Student: The target is a bacterial DUF4440 domain-containing protein: MNSSFEHALAHHLDTIRRKDIKAFCDTLIQDERLTLILPNGTLMQGYDAIAEFHQHWFADPDWSMTLEQLSTTQTAEMANALFSVVYDDLDPDGKPYRLRYFLSLTFVLEDEQWRLLLDQNTMLPDHSG

The starting nanobody is: QVQLQESGGGLVQPGGSLRLSCAASGSNFENNYFGWYRQDPGKGRELVALILPLGNTQYAGSVKGRFTISRDNAKNTVYLEMSSLKPEDTAVYYCNALEPPKILRLRDFWGQGTQVTVSS

The predicted pose of the binder on its target:
Amino acid sequence: MNSSFEHALAHHLDTIRRKDIKAFCDTLIQDERLTLILPNGTLMQGYDAIAEFHQHWFADPDWSMTLEQLSTTQTAEMANALFSVVYDDLDPDGKPYRLRYFLSLTFVLEDEQWRLLLDQNTMLPDHSG
Amino acid sequence: QVQLQESGGGLVQPGGSLRLSCAASGSNFENNYFGWYRQDPGKGRELVALILPLGNTQYAGSVKGRFTISRDNAKNTVYLEMSSLKPEDTAVYYCNALEPPKILRLRDFWGQGTQVTVSS
């Protein structure tokens, strides 16, 4: 089994880029510990709710993300990666809009596999002002 | 455009029960995410319960086991069943809807709020 954090992180991000819901869900902790904080501050906890959210999100072809990795920190059983995100999308009228936020991803090593535990997003203030 | 109309608040003794209702109109109810939030004076709104389109739910730790959120797609109504009420549950309770299709741009819709008072 390939268990390096760097491989697990790259794989996780690739599933998001490809919008592959099954592969994405296989990278997650699949119990009540899984946590998602959305850019608008909505808190979701538990695998079932978070998987359902991503199924909706991945079904939308309009959005894309550009990620800049800012840091990683790793211990024996936990690791974190921090990114600056530019999120491009179309509103319902077809008009482009852009969001900017920090993305913090925390993984744990369990049963020799790195799996996502916490996905936290922090919306950045309007950069134009 | 989602419009939300709340009902069911009131005065109740500790240990009592209330059922809050949120009638939703003007949008595709089946695809909306719904939540109940509550607000103490001078503080921000706290998530109490969330229900997703397929029925998955989430609760604040302080209400787990006492509160139940549900949805009735046939009636376009979201409910919060509250039992074993405590004085600290006293707050204005708000129904919230999150309307797709742009989940990360999330359009929030809010009801007017309904007062729940648990008087010891």

Tutor: The structures and binding effects are all predictions and may be mistaken.

Student: The first trial is L104M, numbering sequentially along the chain. What does it do?

Tutor: The binder's Leu104, in CDR3, rests against the target's Pro39, Trp57 and Tyr87. With methionine, computed binding goes up, making this the baseline. Met104 keeps those neighbors and adds the target's Tyr101, although the binder's Leu106 leaves Asn40. A longer, flexible side chain probably fits this aromatic pocket better.

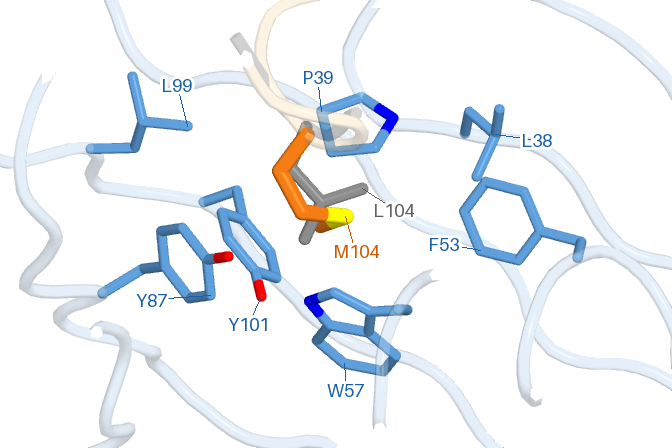
L104M, with the old side chain gray, the new one orange, and target residues including Pro39, Trp57, Tyr87 and Tyr101 blue. The close-ups each come from a single predicted structure, whose polar contacts are dashed; the text follows the consensus of the predictions, so the two can differ.

Student: What about reversing a charge with K102D?

Tutor: The binder's Lys102 forms salt bridges with the target's Asp60, Asp62 and Asp89, and hydrogen-bonds to the Leu90 backbone. The variant scores below the baseline. Aspartate gains a hydrogen bond to the target's Tyr97, but gives up the bridges and sits near Asp89, where like charges probably repel.

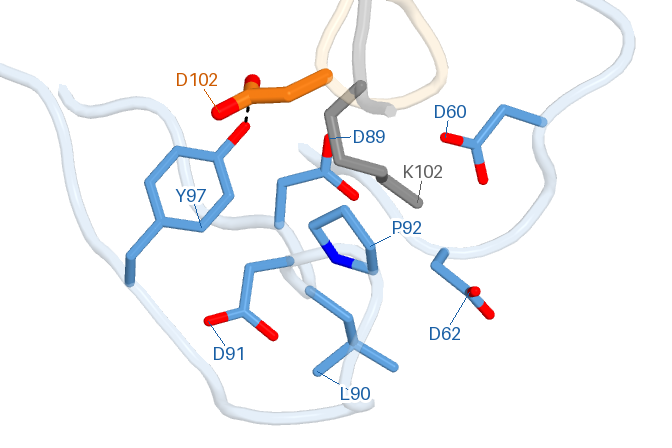
K102D beside the target's Asp60, Asp62, Asp89 and Tyr97.

Student: And N56I/I103L together?

Tutor: In CDR2, Asn56 touches the target's Asp48 and Ala49 and hydrogen-bonds to Glu52. In CDR3, Ile103 meets the target's Phe53, His56 and Trp57. Computed binding goes down sharply. Both replacements keep their neighbors, but isoleucine cannot make the hydrogen bond. That loss is a plausible cause, though the trial doesn't separate the mutations.

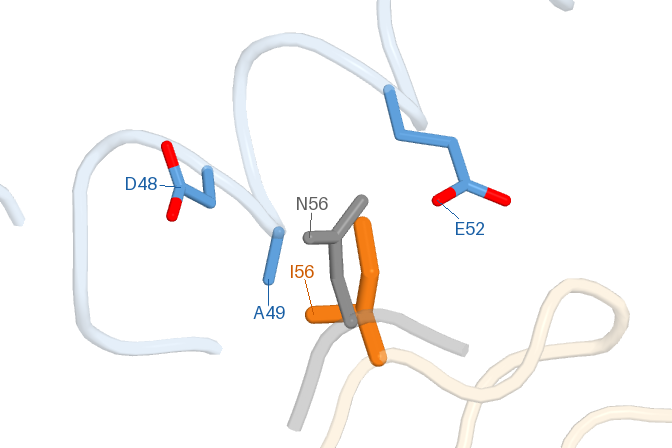
N56I with the target's Asp48, Ala49 and Glu52.

Student: L52K/L54R puts positive charges near the target's Glu52. How does that fare?

Tutor: The binder's Leu52 lies against the target's Met44, Ala49 and Glu52, while Leu54 touches Glu52 and bonds to it through the backbone. The pair is far inferior by the score, and no reliable binding arrangement emerges. Perhaps lysine suits Leu52's partly nonpolar surroundings poorly, but either mutation could be responsible.

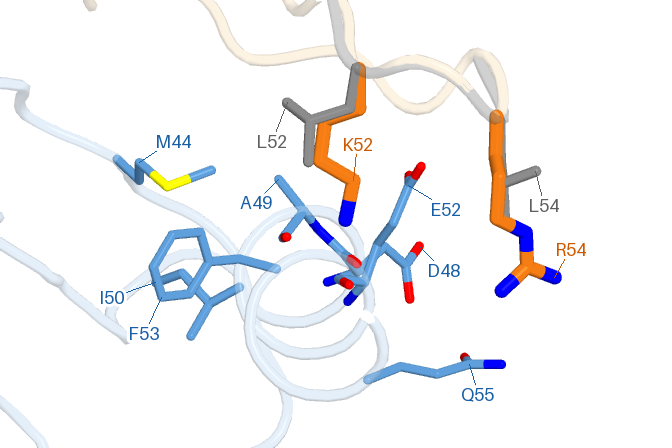
L52K/L54R laid onto the earlier design's pose, near the target's Met44, Ala49 and Glu52.

Student: What happens with L50P?

Tutor: The binder's Leu50 contacts the target's Met44. Proline scores far below the baseline, with the nanobody's placement left uncertain. It restricts the backbone and lacks an amide hydrogen, so it may distort the strand leading into CDR2.

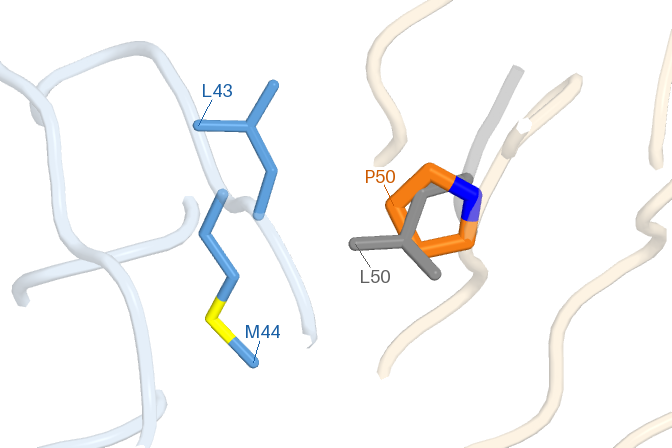
L50P near the target's Leu43 and Met44.

Student: How about P101E/I103A in CDR3?

Tutor: Pro101 touches the target's Pro92, and Ile103 sits against Phe53, His56 and Trp57. Computed binding goes up, so both mutations join L104M in the baseline. Glu101 only grazes Pro92, Ala103 keeps Phe53 and Trp57 but not His56, and the binder's Leu50 eases away from Met44. These thinner contacts don't explain the gain. The loop may settle more comfortably, but neither mutation can be credited alone.

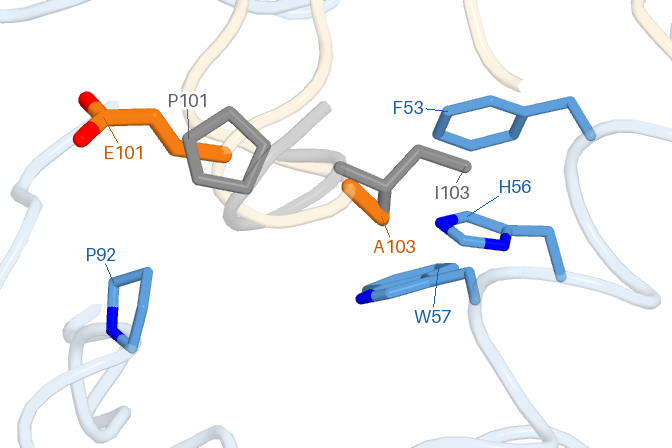
P101E/I103A with the target's Phe53, His56, Trp57 and Pro92.

Student: What does replacing the neighboring proline, P100I, do?

Tutor: Pro100 has no consistent contact with the target. The variant is inferior by the score. Isoleucine just brushes the target's His56, while the binder's Leu52 gains Met44 and Leu106 gains Asn40. Added contacts don't account for a decline; proline may help hold CDR3 in shape.

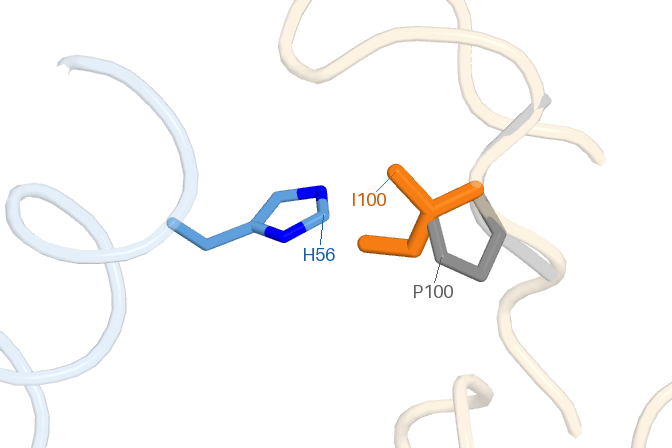
P100I near the target's His56.

Student: And the conservative mutation L50I?

Tutor: In this baseline, Leu50 only skims the target's Leu43 and Met44. Computed binding goes down. Isoleucine retains just the faint Leu43 contact, so branching closer to the backbone may leave it less able to reach Met44.

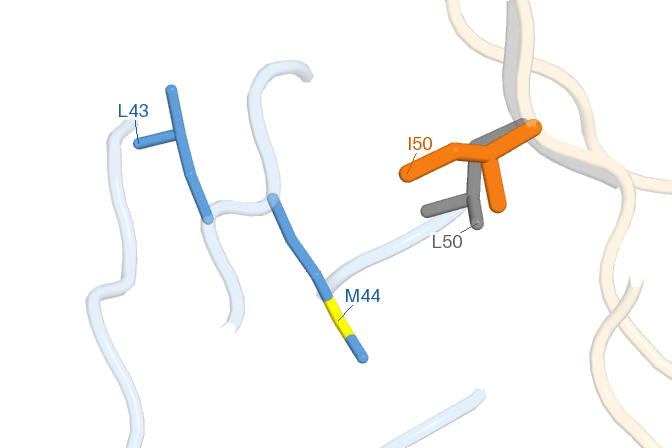
L50I beside the target's Leu43 and Met44.

Student: What if K102V/R105Y removes both positive charges?

Tutor: Lys102 bridges the target's Asp60, Asp62 and Asp89, and both it and Arg105 lean against the target's Tyr97. This variant scores far below the baseline. Val102 keeps only Tyr97, and Tyr105 shifts to the target's Met123. Losing charge complementarity with this acidic region is a likely cause, though each mutation's share is unknown.

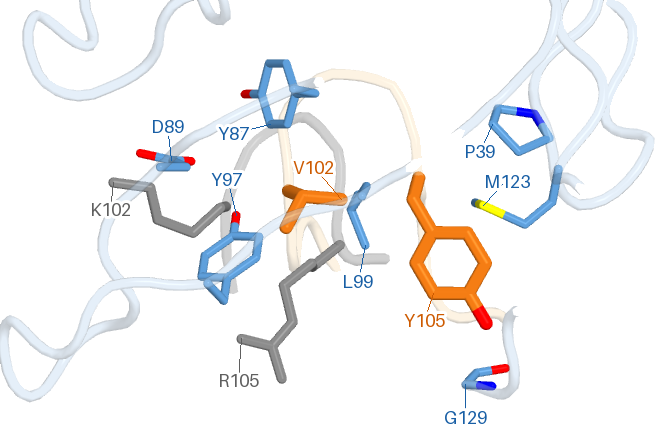
K102V/R105Y with target residues including Asp89, Tyr97 and Met123.

Student: What about removing a side chain with L54G?

Tutor: The binder's Leu54 touches the target's Glu52 and hydrogen-bonds to it through the backbone. Computed binding is about unchanged, and the baseline stays. Glycine preserves the hydrogen bond, although the binder's Tyr33 loses Phe53. The backbone seems to matter more here than the side chain.

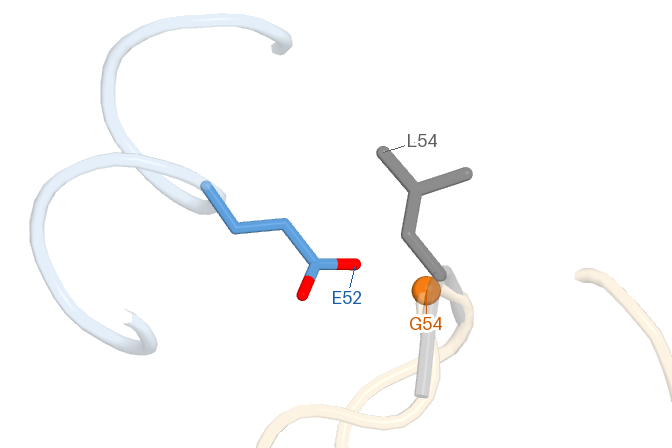
L54G beside the target's Glu52.

Student: How does Y33R/N56G do?

Tutor: Tyr33, in CDR1, lies against the target's Met44 and Phe53; Asn56 touches Asp48 and hydrogen-bonds to Glu52. Computed binding goes down steeply, and the prediction settles on no dependable pose. Arginine would put charge on a nonpolar patch, and glycine would remove the side chain that bonds to Glu52. Either could contribute.

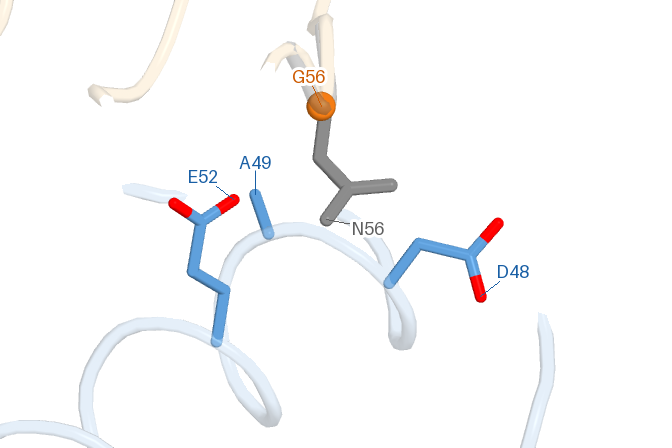
N56G laid onto the earlier design's pose, with the target's Asp48, Ala49 and Glu52.

Student: And N56Y by itself?

Tutor: This replaces the same asparagine beside the target's Asp48 and Glu52. It is far inferior by the score, with no trustworthy placement on the target. The ring may be too bulky to preserve the hydrogen bond. Isoleucine and glycine also appear in poorly scoring variants, which fits a need for a compact donor, but only tyrosine is tried alone.

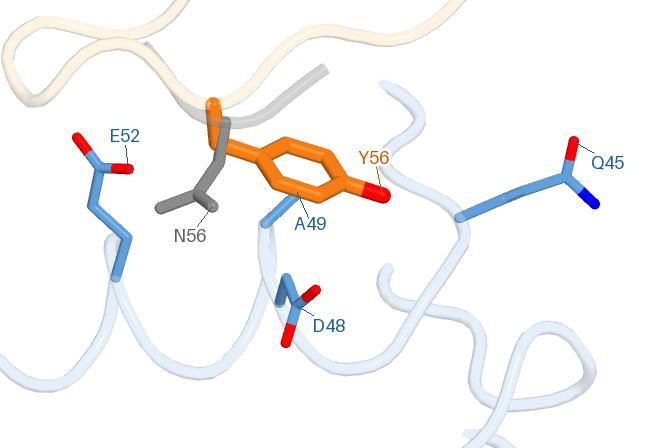
N56Y near the target's Gln45, Asp48, Ala49 and Glu52.

Student: Y33L keeps that position hydrophobic. What follows?

Tutor: Tyr33 spans the target's Met44 and Phe53. Leucine scores below the baseline. It hardly reaches Met44 and loses Phe53, which the binder's Leu52 now contacts. The broad aromatic ring probably covers this patch better.

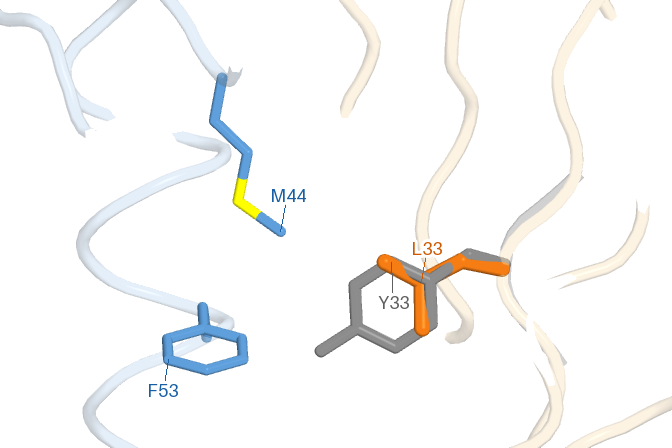
Y33L with the target's Met44 and Phe53.

Student: What does R105G do?

Tutor: Arg105 rests on the target's Tyr97 and, in the starting design, also forms a salt bridge with Asp91. Computed binding goes down a long way. Glycine merely grazes the target's Asn40; the binder's Ala103 also loses Trp57, and Gln58 loses its hydrogen bond to Leu43. Arginine may steady the wider interface, and glycine may also loosen the loop.

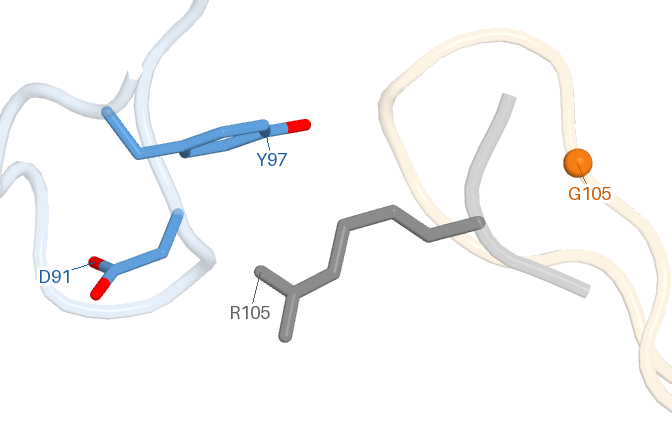
R105G near the target's Asp91 and Tyr97.

Student: And Q58T, in CDR2?

Tutor: Gln58 touches the target's Met44 and Gln45 and hydrogen-bonds to the backbone of Leu43 and Gln45. Threonine is far superior by the score and enters the baseline. It keeps the Met44 and Gln45 contacts and the Gln45 hydrogen bond, while the binder's Leu47 gains Leu43 and Leu52 gains Met44. A shorter polar side chain may let those leucines nestle closer to the target strand.

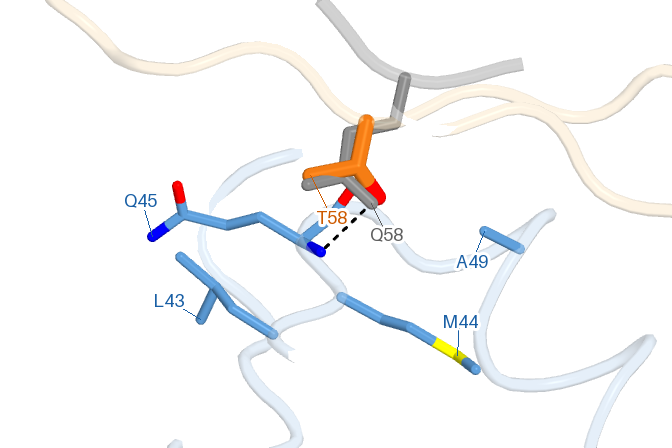
Q58T with the target's Leu43, Met44, Gln45 and Ala49.

Student: How does L98V compare?

Tutor: The binder's Leu98, in CDR3, touches the target's Thr42. Computed binding goes down with valine. It makes no lasting target contact, although the binder's Leu106 picks up Asn40. Valine is probably too short to reach Thr42.

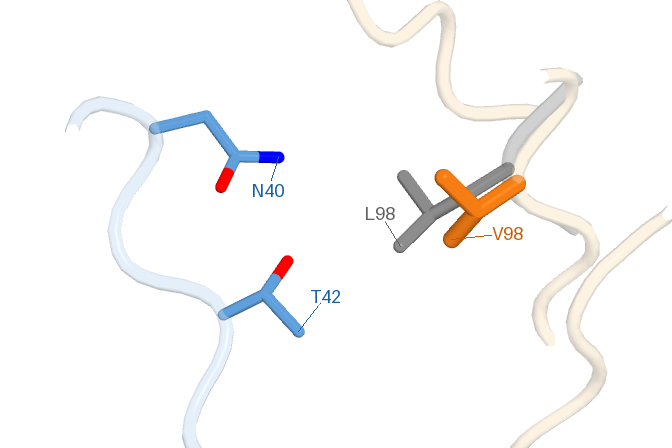
L98V near the target's Asn40 and Thr42.

Student: And a polar residue there, L98S?

Tutor: Serine replaces the same leucine beside the target's Thr42, and it also scores below the baseline. It finds no stable partner, though the binder's Leu52 gains Phe53. A nonpolar and a polar replacement both lose Thr42, suggesting that reach matters.

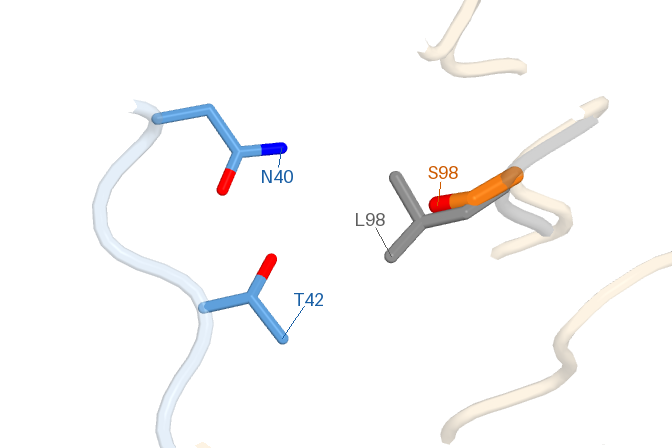
L98S near the target's Asn40 and Thr42.

Student: What about P53L/T58I?

Tutor: The binder's Pro53 lightly touches the target's Glu52, while Thr58 contacts Met44 and Gln45 and bonds to the Gln45 backbone. The pair is far inferior by the score. Leu53 gains a backbone hydrogen bond to Glu52, but Ile58 touches Met44 and Ala49 and loses Gln45. The binder also loses Leu47's contact with Leu43, Leu52's with Met44, and Arg105's salt bridge to Asp91. The missing hydroxyl could explain this, as could a reshaped CDR2 without proline.

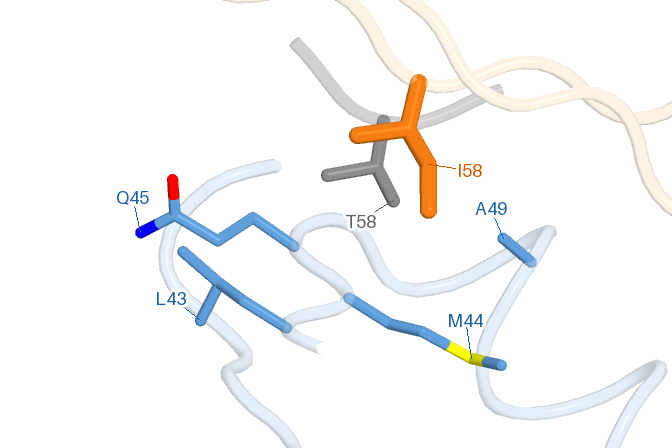
T58I with the target's Leu43, Met44, Gln45 and Ala49.

Student: Which design is best overall?

Tutor: The one carrying Q58T/P101E/I103A/L104M, which scores far above the start and has a confidently predicted interface: QVQLQESGGGLVQPGGSLRLSCAASGSNFENNYFGWYRQDPGKGRELVALILPLGNTTYAGSVKGRFTISRDNAKNTVYLEMSSLKPEDTAVYYCNALEPEKAMRLRDFWGQGTQVTVSS

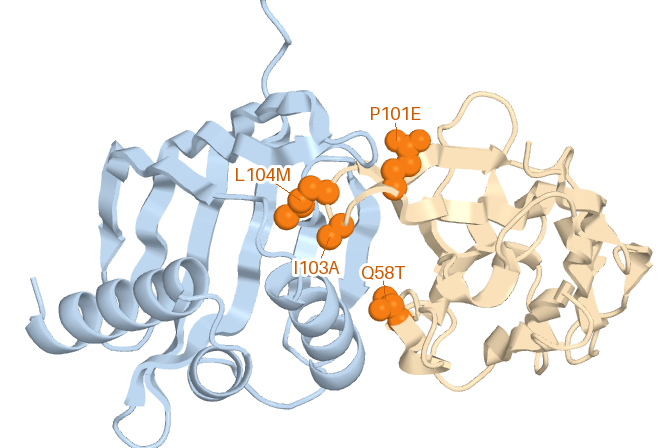
The final complex, with the target pale blue, the binder pale orange and side chains differing from the start as orange spheres.

Student: So what does this target want from a binder?

Tutor: The predictions favor nonpolar cover for the target's Thr42, Leu43, Met44 and Phe53, supplied by the binder's aromatic Tyr33 and leucines at 47, 50, 52 and 98. They favor compact hydrogen-bond donors in CDR2: Asn56 for the target's Glu52 and Thr58 for its Gln45 backbone. Binder position 54 contributes through its backbone and tolerates glycine.

In CDR3, they favor flexible Met104 among the target's Pro39, Trp57 and Tyr87, with Glu101 and Ala103 supported only as a pair. Positive Lys102 suits the target's Asp60, Asp62 and Asp89, and long Arg105 suits Asp91 and Tyr97.

They argue against removing those charges, shortening binder residues 33 or 98, placing a bulky ring at 56, putting proline or isoleucine at 50, or swapping Pro100 for isoleucine. Variants that bring positive charge to the Met44 patch also fare poorly, though only paired mutations test that.